# Nanobody mutations against Listeriaceae osmotically inducible protein C

Target, osmotically inducible protein C (possibly a single domain of it): MELVKNGKVLELVHPNGNWTLIKEEGFSPVQITVAAVAACSGYVYQTLLEKKRIELNDITIHTDYEQDQESAVHVLTKINVTFTVDLVDKSNQAKAEKAVHLVKDACPVAKSLDPSIEINEIVVFK

Starting nanobody: QVQLQESGGGLVQAGGSLRLSCATSTHTSSIQFMAWFRQAPGKEREFVAVLLKPGSLTDYANSVKNRFTISRDNAKNTVYLQMNSLKPEDTAVYYCAASSRAVTIGEAESYDNWGQGTQVTVSS

Here is the predicted structure of the unmutated complex.
């Protein structure tokens, strides 16, 4: 995996197109870290639902984050991951809500981060 | 358990603006969703807007998109509904609702706590 400098920005090299790692033109390094947690959490949640035989019509993931403005380097303090889910069978809603609480402990990306970072996984249904 | 109190309703001319407030009596971190619903005379209660308490996710009914804004002041435990470009069709009793559990957006039955409502009347 390679990063290259293009002008004043770093790009993550990929055959399908480089990723611009700056906030104004793409996503910053902090935003990529947050996106990695959200994506891992999304794959974990979908796998948990599949194992419980809960079918989805659709899933959308919203994520946001907070940084400590008082620290010298403004470390991440909070990552919120929200799954908006359209269930094929709405009678599975209670099971799907229960399953979301298992995501944090099954996500290797989330588990690899500093445990002081508060990570919230929430589901809402259509 | 959770007490919700709406305020800010009243009479306003079409094209006007109004801001509703919903104060909570508790600081419980278990509340995950705050929403506004409305009920016009002879109609069923309809969804207006929802806000997730953790983070910044919001959603709106199509009929109010770009005219209404749901927001929060966490220090005051208060959720707001800013209503701009009001129409006579917006006339209703507006209810604040909350849930500590996952909701189905737009389904009033998903919300387990309700305020008493505040009347909004938009004259032509």
């Amino acid at each position: 995996m390679e990063l290259v400098k293009n002008g004043k920005v770093l790009e993550l090299v990929h055959p399908n197109g480089n990723w611009t790692l700056i906030k104004e033109e793409g996503f910053s390094p902090v935003q990529i870290t947050v996106a990695a947690v959200a994506a891992c959490s999304g794959y974990v949640y979908q796998t948990l639902l599949e194992k419980k035989r809960i079918e989805l019509n659709d899933i959308t993931i919203h994520t946001d984050y907070e940084q400590d403005q008082e620290s010298a380097v403004h470390v991440l303090t909070k990552i919120n991951v929200t799954f908006t889910v359209d269930l094929v069978d709405k009678s599975n809603q209670a099971k799907a809500e229960k399953a979301v609480h298992l995501v944090k402990d099954a996500c290797p990306v989330a588990k690899s981060l500093d445990p002081s970072i508060e990570i919230n996984e929430i589901v809402v249904f259509k | 358990q959770v007490q919700l109190q709406e305020s800010g309703g009243g009479l306003v001319q079409a094209g006007g603006s109004l801001r509703l407030s919903c104060a909570t009596s508790t600081h419980t971190s278990s509340i995950q969703f705050m929403a506004w619903f409305r009920q016009a005379p002879g109609k069923e209660r309809e969804f207006v807007a929802v806000l997730l308490k953790p983070g910044s996710l919001t959603d709106y009914a199509n009929s109010v998109k770009n005219r209404f804004t749901i927001s929060r002041d966490n220090a005051k435990n208060t959720v707001y509904l800013q209503m701009n470009s009001l129409k006579p069709e917006d006339t209703a009793v507006y209810y604040c609702a909350a849930s500590s559990r996952a909701v189905t957006i737009g389904e009033a039955e998903s919300y387990d706590n309700w305020g008493q409502g505040t009347q909004v009347t938009v004259s032509s």

The site lay mostly on β-strands of the target, which carried His62, Asp64, Lys78, Asn80, Thr82, Thr84 and the stretch from Ile122 to Phe125. It also took in the helical residues Gln93 and Glu97 and the terminal Lys126. Both chains are numbered sequentially, without an antibody numbering scheme, and every mutation was in the binder.

All structures and binding outcomes here were predictions, with no experimental measurement behind them. The starting nanobody, which could not be placed on the target with confidence, served as the first running best.

## Ser56 to Tyr

Applied to the starting design, Ser56 to Tyr in CDR2 was predicted to disfavor binding. The mutation replaced a small hydroxyl side chain with a bulky aromatic one. Neither design had a reliable pose, so contacts could not explain the decline, and Ser56 stayed.

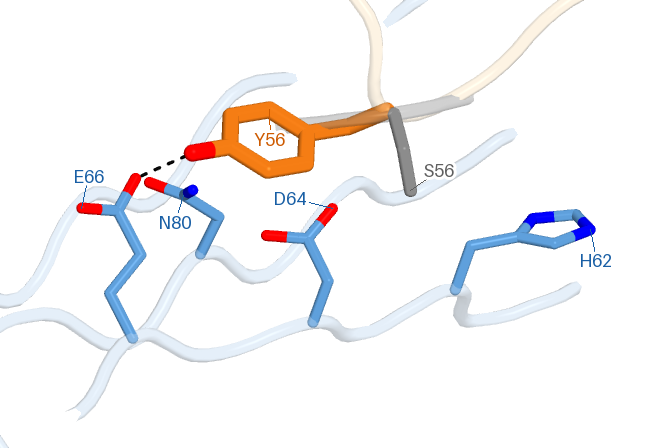
Ser56 to Tyr near the target's His62, Asp64, Glu66 and Asn80, with the old side chain gray, the new one orange and target residues blue. In every panel, a dashed line is a polar contact in that particular model; the text counts only contacts that most of the models share.

## Leu57 to Trp

Introducing Leu57 to Trp into CDR2 greatly raised the predicted affinity. The nanobody now took a defined pose, with Trp57 lying against the target's His62, Thr82 and Val124. The broad indole ring probably covered this strand surface more fully than leucine could. This variant became the running best.

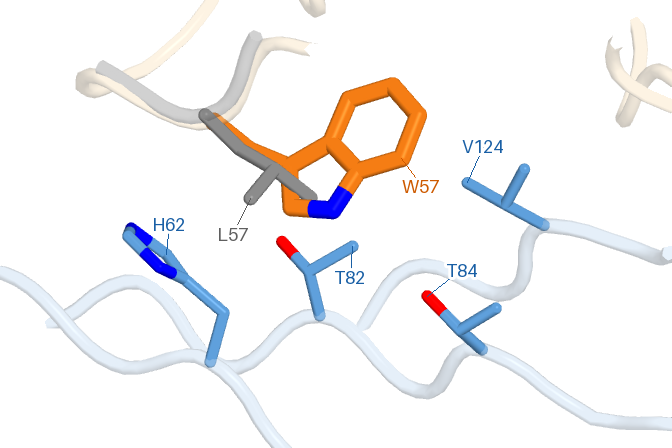
Leu57 to Trp with the target's His62, Thr82, Thr84 and Val124.

## Leu52 to Tyr, Arg101 to Lys, Ala102 to Lys and Ile105 to Gln

In the variant combining Leu52 to Tyr, Arg101 to Lys, Ala102 to Lys and Ile105 to Gln, the modelled hold on the target was far weaker. No dependable pose remained.

In the running best, Leu52 of CDR2 had rested on the target's Thr82 and Ile122. In CDR3, Arg101 had formed a salt bridge with the target's Glu97, while Ala102 fitted against Glu97, Val123 and Phe125. The binder's Ile105 had touched the target's Val124 and paired backbone to backbone with Phe125. Larger or more polar side chains may have spoiled these close fits, but no single mutation could be blamed, and none was kept.

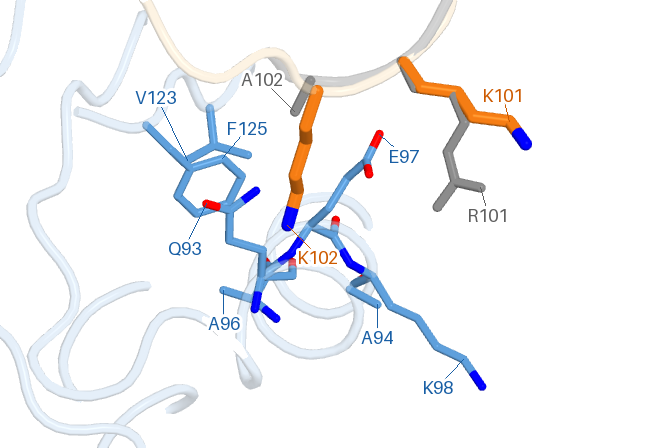
Ala102 to Lys and Arg101 to Lys, laid onto the earlier design's pose, near the target's Gln93, Glu97, Val123 and Phe125.

## Pro54 to Leu, Gly55 to Ala, Trp57 to Arg and Thr104 to His

The mutant carrying Pro54 to Leu, Gly55 to Ala, Trp57 to Arg and Thr104 to His showed sharply diminished binding in the model. It could not be placed reliably and was dropped.

Pro54 and Gly55 of CDR2 had only grazed the target around Asn80. Thr104 of CDR3 had hydrogen-bonded to the target's Gln93 and leaned on Phe125 and Lys126. Exchanging the Trp57 ring for a flexible, charged chain was a plausible cause, although the other mutations may have contributed.

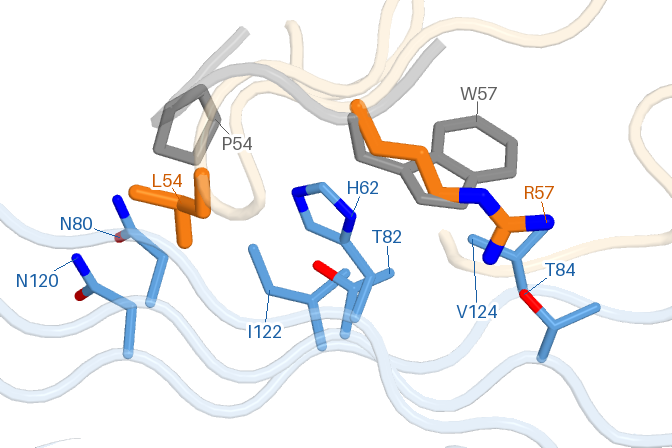
Trp57 to Arg and Pro54 to Leu, laid onto the earlier design's pose, near the target's His62, Asn80, Thr82, Ile122 and Val124.

## Pro54 to Gln, Ser56 to Thr, Trp57 to Arg and Ile105 to Leu

Given Pro54 to Gln, Ser56 to Thr, Trp57 to Arg and Ile105 to Leu, the model expected much poorer binding. The pose was again uncertain, so Ser56's hydrogen bonds to the target's His62 and Asp64 had no clear counterpart. The other three mutations were chemically moderate, and arginine at 57 was shared with the previous variant, which pointed suspicion there. The running best stood.

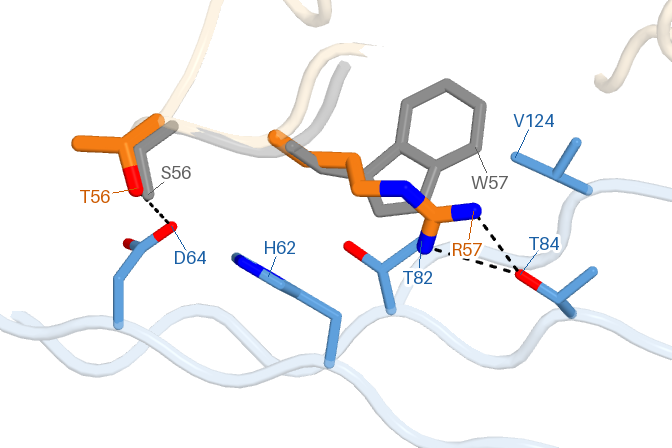
Trp57 to Arg and Ser56 to Thr with the target's His62, Asp64, Thr82, Thr84 and Val124.

## Val103 to Trp

Applied to the running best, Val103 to Trp in CDR3 strongly disfavored predicted binding. Val103 had shared a backbone hydrogen bond with the target's Phe125, whereas Trp103 gave this up and lay against the target's helical Gln93 and Ala94. The binder's Arg101 and Ala102 also lost their grip on the target's Glu97.

The large ring seemed to have pulled the loop out of position. New links from the binder's Trp57 to the target's Thr84, and from its Asp59 to the target's Lys126, did not compensate. Val103 stayed.

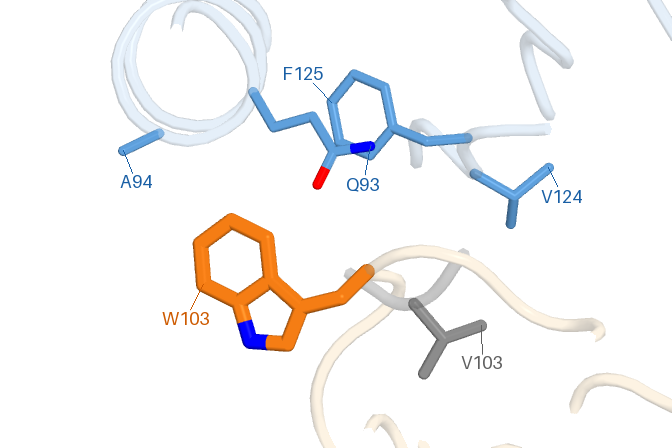
Val103 to Trp with the target's Gln93, Ala94, Val124 and Phe125.

## Ser56 to Thr and Thr104 to Val

Introducing Ser56 to Thr and Thr104 to Val raised the computed affinity. Thr56 kept serine's hydrogen bonds to the target's His62 and Asp64 and added packing against Asp64, presumably through its extra methyl group. Val104 stayed on the target's Phe125 but gave up threonine's contacts with Gln93 and Lys126.

A wholly nonpolar side chain may have suited the phenylalanine ring, though the gain could not be divided between the mutations. Both entered the new running best.

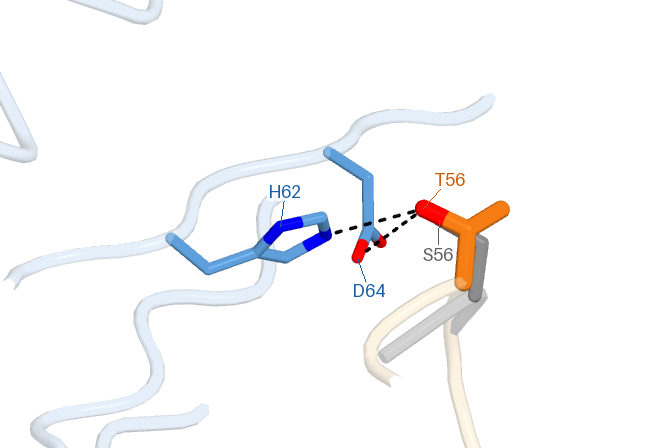
Ser56 to Thr with the target's His62 and Asp64.

## Gly55 to Arg

In the Gly55 to Arg variant, the predicted hold on the target was much weaker. Glycine had only brushed the target's Asp64 and Asn80. Arginine packed against Asn80 and Ile122 and hydrogen-bonded to Thr82 and the backbone of Val81 and Asn120.

Meanwhile, the binder's Phe33 left the target's Ile122, its Leu52 left Thr82, and its Ala102 lost a backbone hydrogen bond to Glu97. The new side chain apparently made its contacts at the expense of the surrounding fit, and Gly55 was retained.

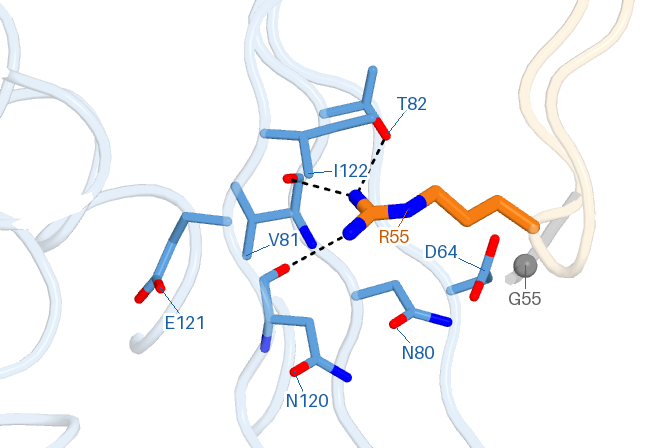
Gly55 to Arg with the target's Asp64, Asn80, Val81, Thr82, Asn120 and Ile122.

## Pro54 to Gln

For the Pro54 to Gln mutant, modelled binding was essentially preserved. Proline had packed on the target's Asn80, while Gln54 made hydrogen bonds through its backbone to Lys78 and Asn80. The binder's Leu52 lost contact with the target's Thr82. Gains and losses seemed to balance, and the running best kept its proline.

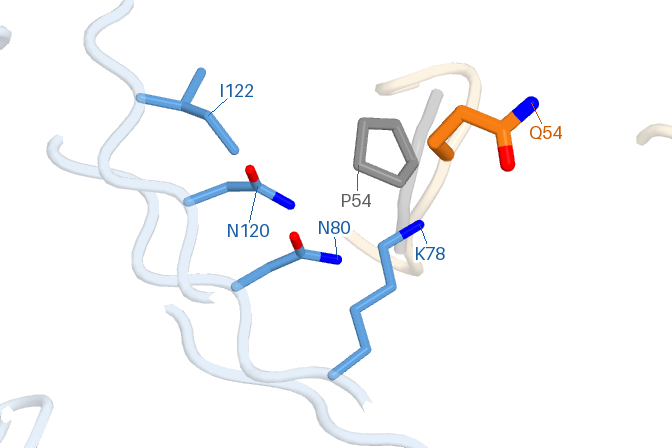
Pro54 to Gln with the target's Lys78, Asn80, Asn120 and Ile122.

## Val104 to Leu

Given Val104 to Leu, the model expected diminished binding. Leucine still touched the target's Phe125 and also reached Lys126, so lost contacts did not explain the result. Valine branches at the β-carbon and tends to favor an extended backbone, which may have mattered more here than reach. Val104 stayed.

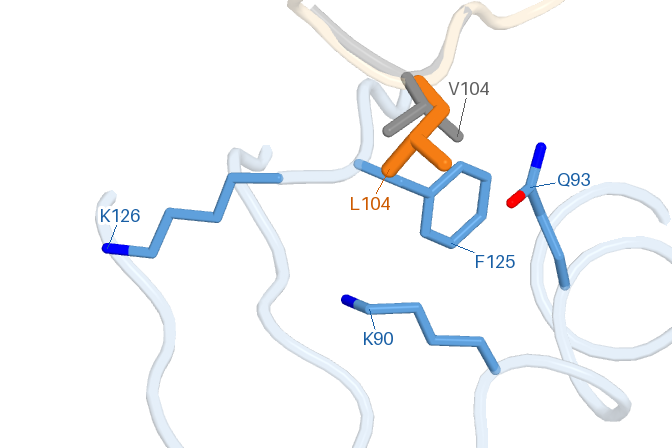
Val104 to Leu with the target's Lys90, Gln93, Phe125 and Lys126.

## Gly55 to Ala and Trp57 to Leu

Applied together, Gly55 to Ala and Trp57 to Leu heavily disfavored binding in the prediction. Ala55 made only a glancing contact with the target's Asp64. Leu57 still lay on the target's His62 and Thr82 but fell short of Val124, and the binder's Thr56 lost its hydrogen bond to His62. This agreed with the earlier advantage of tryptophan over leucine, although alanine may have added a cost. Neither mutation was kept.

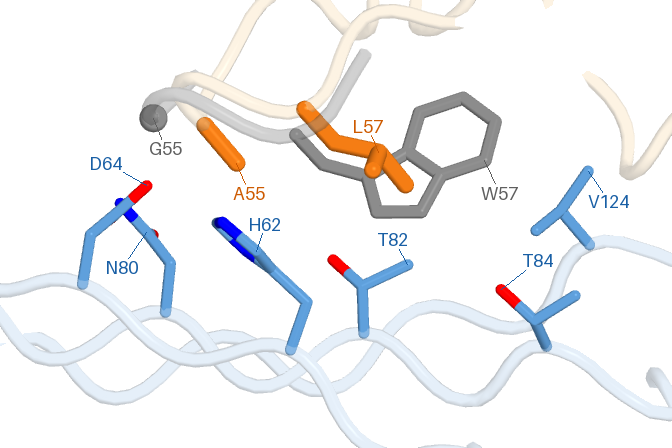
Trp57 to Leu and Gly55 to Ala with the target's His62, Asp64, Asn80, Thr82 and Val124.

## Val103 to Leu

Introducing Val103 to Leu steeply lowered the predicted affinity. The backbone hydrogen bond with the target's Phe125 survived, but the binder's neighboring Ala102 no longer packed on that residue. This small change hardly accounted for so large a decline. Like tryptophan, leucine lacks a β-branch, which may have helped hold this segment in shape. Val103 remained.

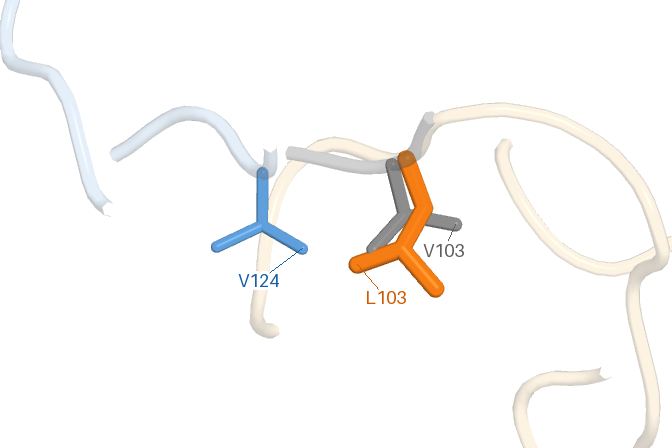
Val103 to Leu beside the target's Val124.

## Ile31 to Gln and Val104 to Asp

In the variant with Ile31 to Gln and Val104 to Asp, the computed hold was far weaker. Gln31 in CDR1 touched the target's Ile122, as isoleucine had. Asp104 left the target's Phe125 for a salt bridge with Lys90 and a hydrogen bond to Gln93, and the binder's Asp59 paired with the target's Lys126.

Exposed charge pairs compete with water and probably repaid little of the lost nonpolar contact. Either mutation could have contributed, and both were discarded.

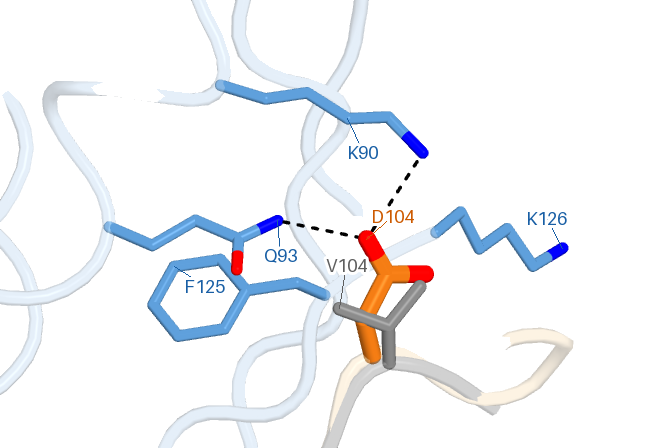
Val104 to Asp with the target's Lys90, Gln93, Phe125 and Lys126.

## Trp57 to Leu, Val104 to Thr, Ile105 to Arg and Gly106 to Asp

The mutant with Trp57 to Leu, Val104 to Thr, Ile105 to Arg and Gly106 to Asp had greatly diminished predicted binding. It lacked a trustworthy pose. Gly106 had made no lasting contact, but the other three residues had all packed on the target's Val124 or Phe125. Thinning that nonpolar cover from both CDR2 and CDR3 was the likely problem, and the running best was unchanged.

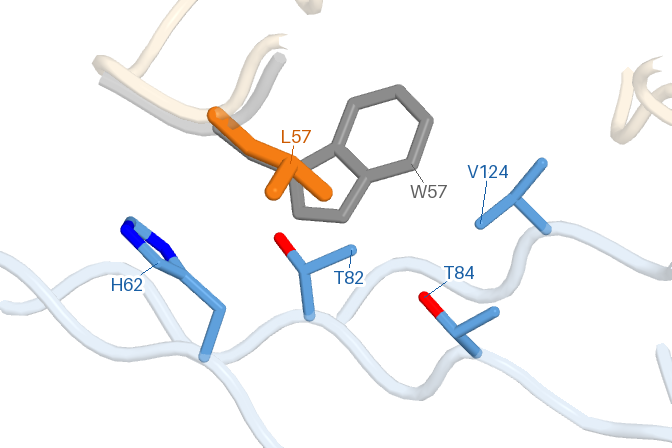
Trp57 to Leu with the target's His62, Thr82, Thr84 and Val124.

## Lys53 to Val, Pro54 to Gln, Ser100 to Asn and Val103 to Ile

Given Lys53 to Val, Pro54 to Gln, Ser100 to Asn and Val103 to Ile, the model expected improved binding. Positions 53 and 100 had no steady contact before or after, and Gln54 again bonded through its backbone to the target's Lys78 and Asn80. Ile103 kept the backbone bond with the target's Phe125 and added packing on Val124, while the binder's Ile105 gained contact with Phe125.

The binder's Phe33 and Leu52 lost contact with the target's Ile122 and Thr82 respectively, and its Ala102 lost the hydrogen bond to Glu97. Isoleucine, slightly larger than valine but still β-branched, offered a plausible explanation for the net gain, though it was never tried alone. All four mutations passed into the running best.

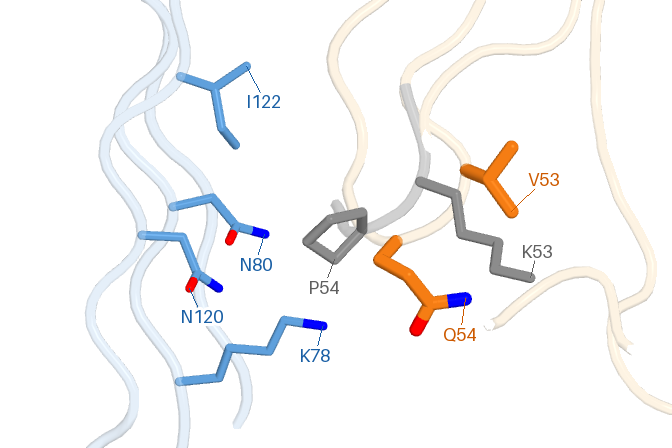
Pro54 to Gln and Lys53 to Val with the target's Lys78, Asn80, Asn120 and Ile122.

## Gly55 to Tyr and Val104 to His

Applied to the running best, Gly55 to Tyr and Val104 to His strongly disfavored modelled binding. Tyr55 pressed on the target's Asn80 and Ile122, and the binder's Gln54 lost its bonds to Lys78 and Asn80. His104 touched the target's Lys90, Phe125 and Lys126 and hydrogen-bonded to the Lys126 backbone. Extra bulk at either position had already fared poorly, so both may have hurt. Neither was kept.

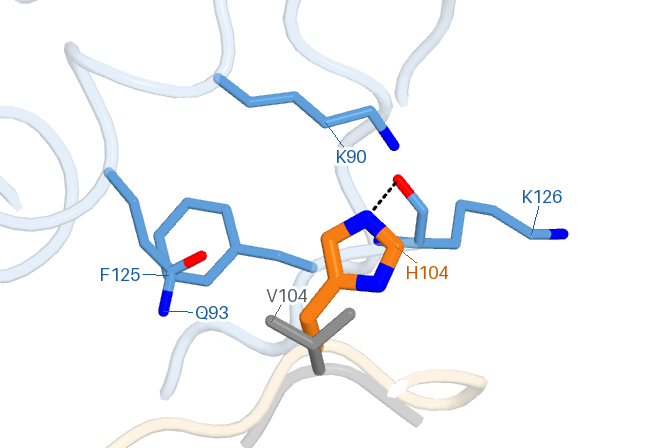
Val104 to His with the target's Lys90, Gln93, Phe125 and Lys126.

## Gln32 to Lys and Thr58 to Arg

Introducing Gln32 to Lys and Thr58 to Arg left the predicted affinity about the same. Position 32 in CDR1 only skimmed the target's Ile122 with either side chain, and position 58 in CDR2 made no steady contact. The added charges probably faced solvent, and the running best stood.

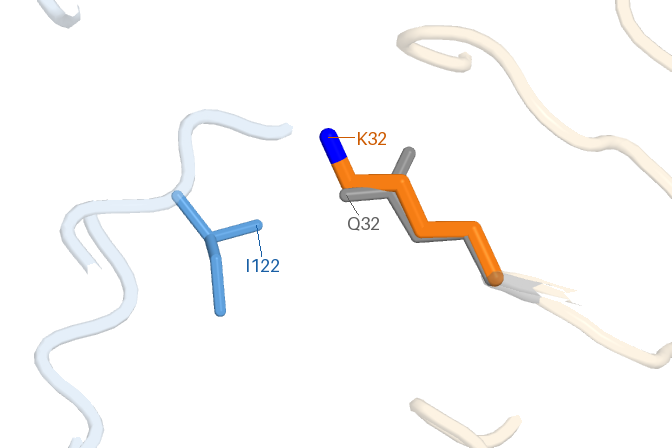
Gln32 to Lys beside the target's Ile122.

## The final design and the target's preferences

The best design overall was: QVQLQESGGGLVQAGGSLRLSCATSTHTSSIQFMAWFRQAPGKEREFVAVLLVQGTWTDYANSVKNRFTISRDNAKNTVYLQMNSLKPEDTAVYYCAASNRAIVIGEAESYDNWGQGTQVTVSS

It carried Lys53 to Val, Pro54 to Gln, Ser56 to Thr, Leu57 to Trp, Ser100 to Asn, Val103 to Ile and Thr104 to Val. Its interface was modelled confidently, and its predicted binding was far better than the starting nanobody's.

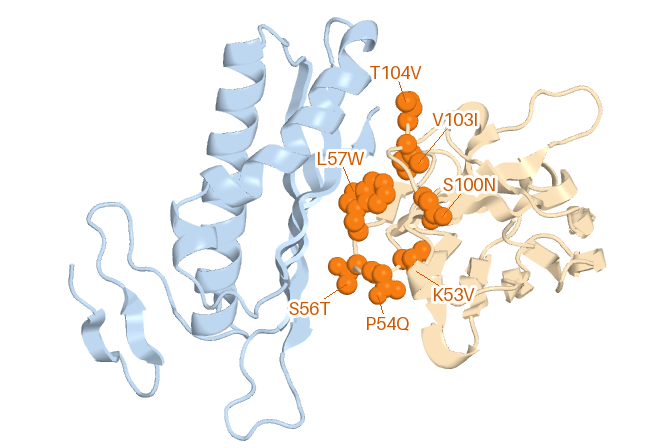
The final complex, with the target pale blue, the binder pale orange and the side chains that differ from the start as orange spheres.

In CDR2, the predictions favored a broad aromatic at 57, where tryptophan covered the target's His62, Thr82 and Val124 and hydrogen-bonded to Thr84. They also favored a small hydroxyl side chain at 56, facing the target's His62 and Asp64, and glycine at 55. Position 54 accepted proline or glutamine. The binder's Leu52 and Phe33 supplied nonpolar cover for the target's Ile122 and Val124 respectively.

In CDR3, the predictions favored small Ala102 against the target's Glu97 and Phe125, followed by β-branched, nonpolar residues at 103 to 105. These packed on the target's Val124 and Phe125, with 103 and 105 bonding to the Phe125 backbone. Positions 102 and 105 were changed only in combinations, so their preferences were less certain.

The changes to avoid, by these predictions, were a side chain at 55, leucine or arginine at 57, and leucine, large rings or charge at 103 and 104. Extra contacts were of little use when they displaced the CDR2 fit or the pairing along the target's last strand.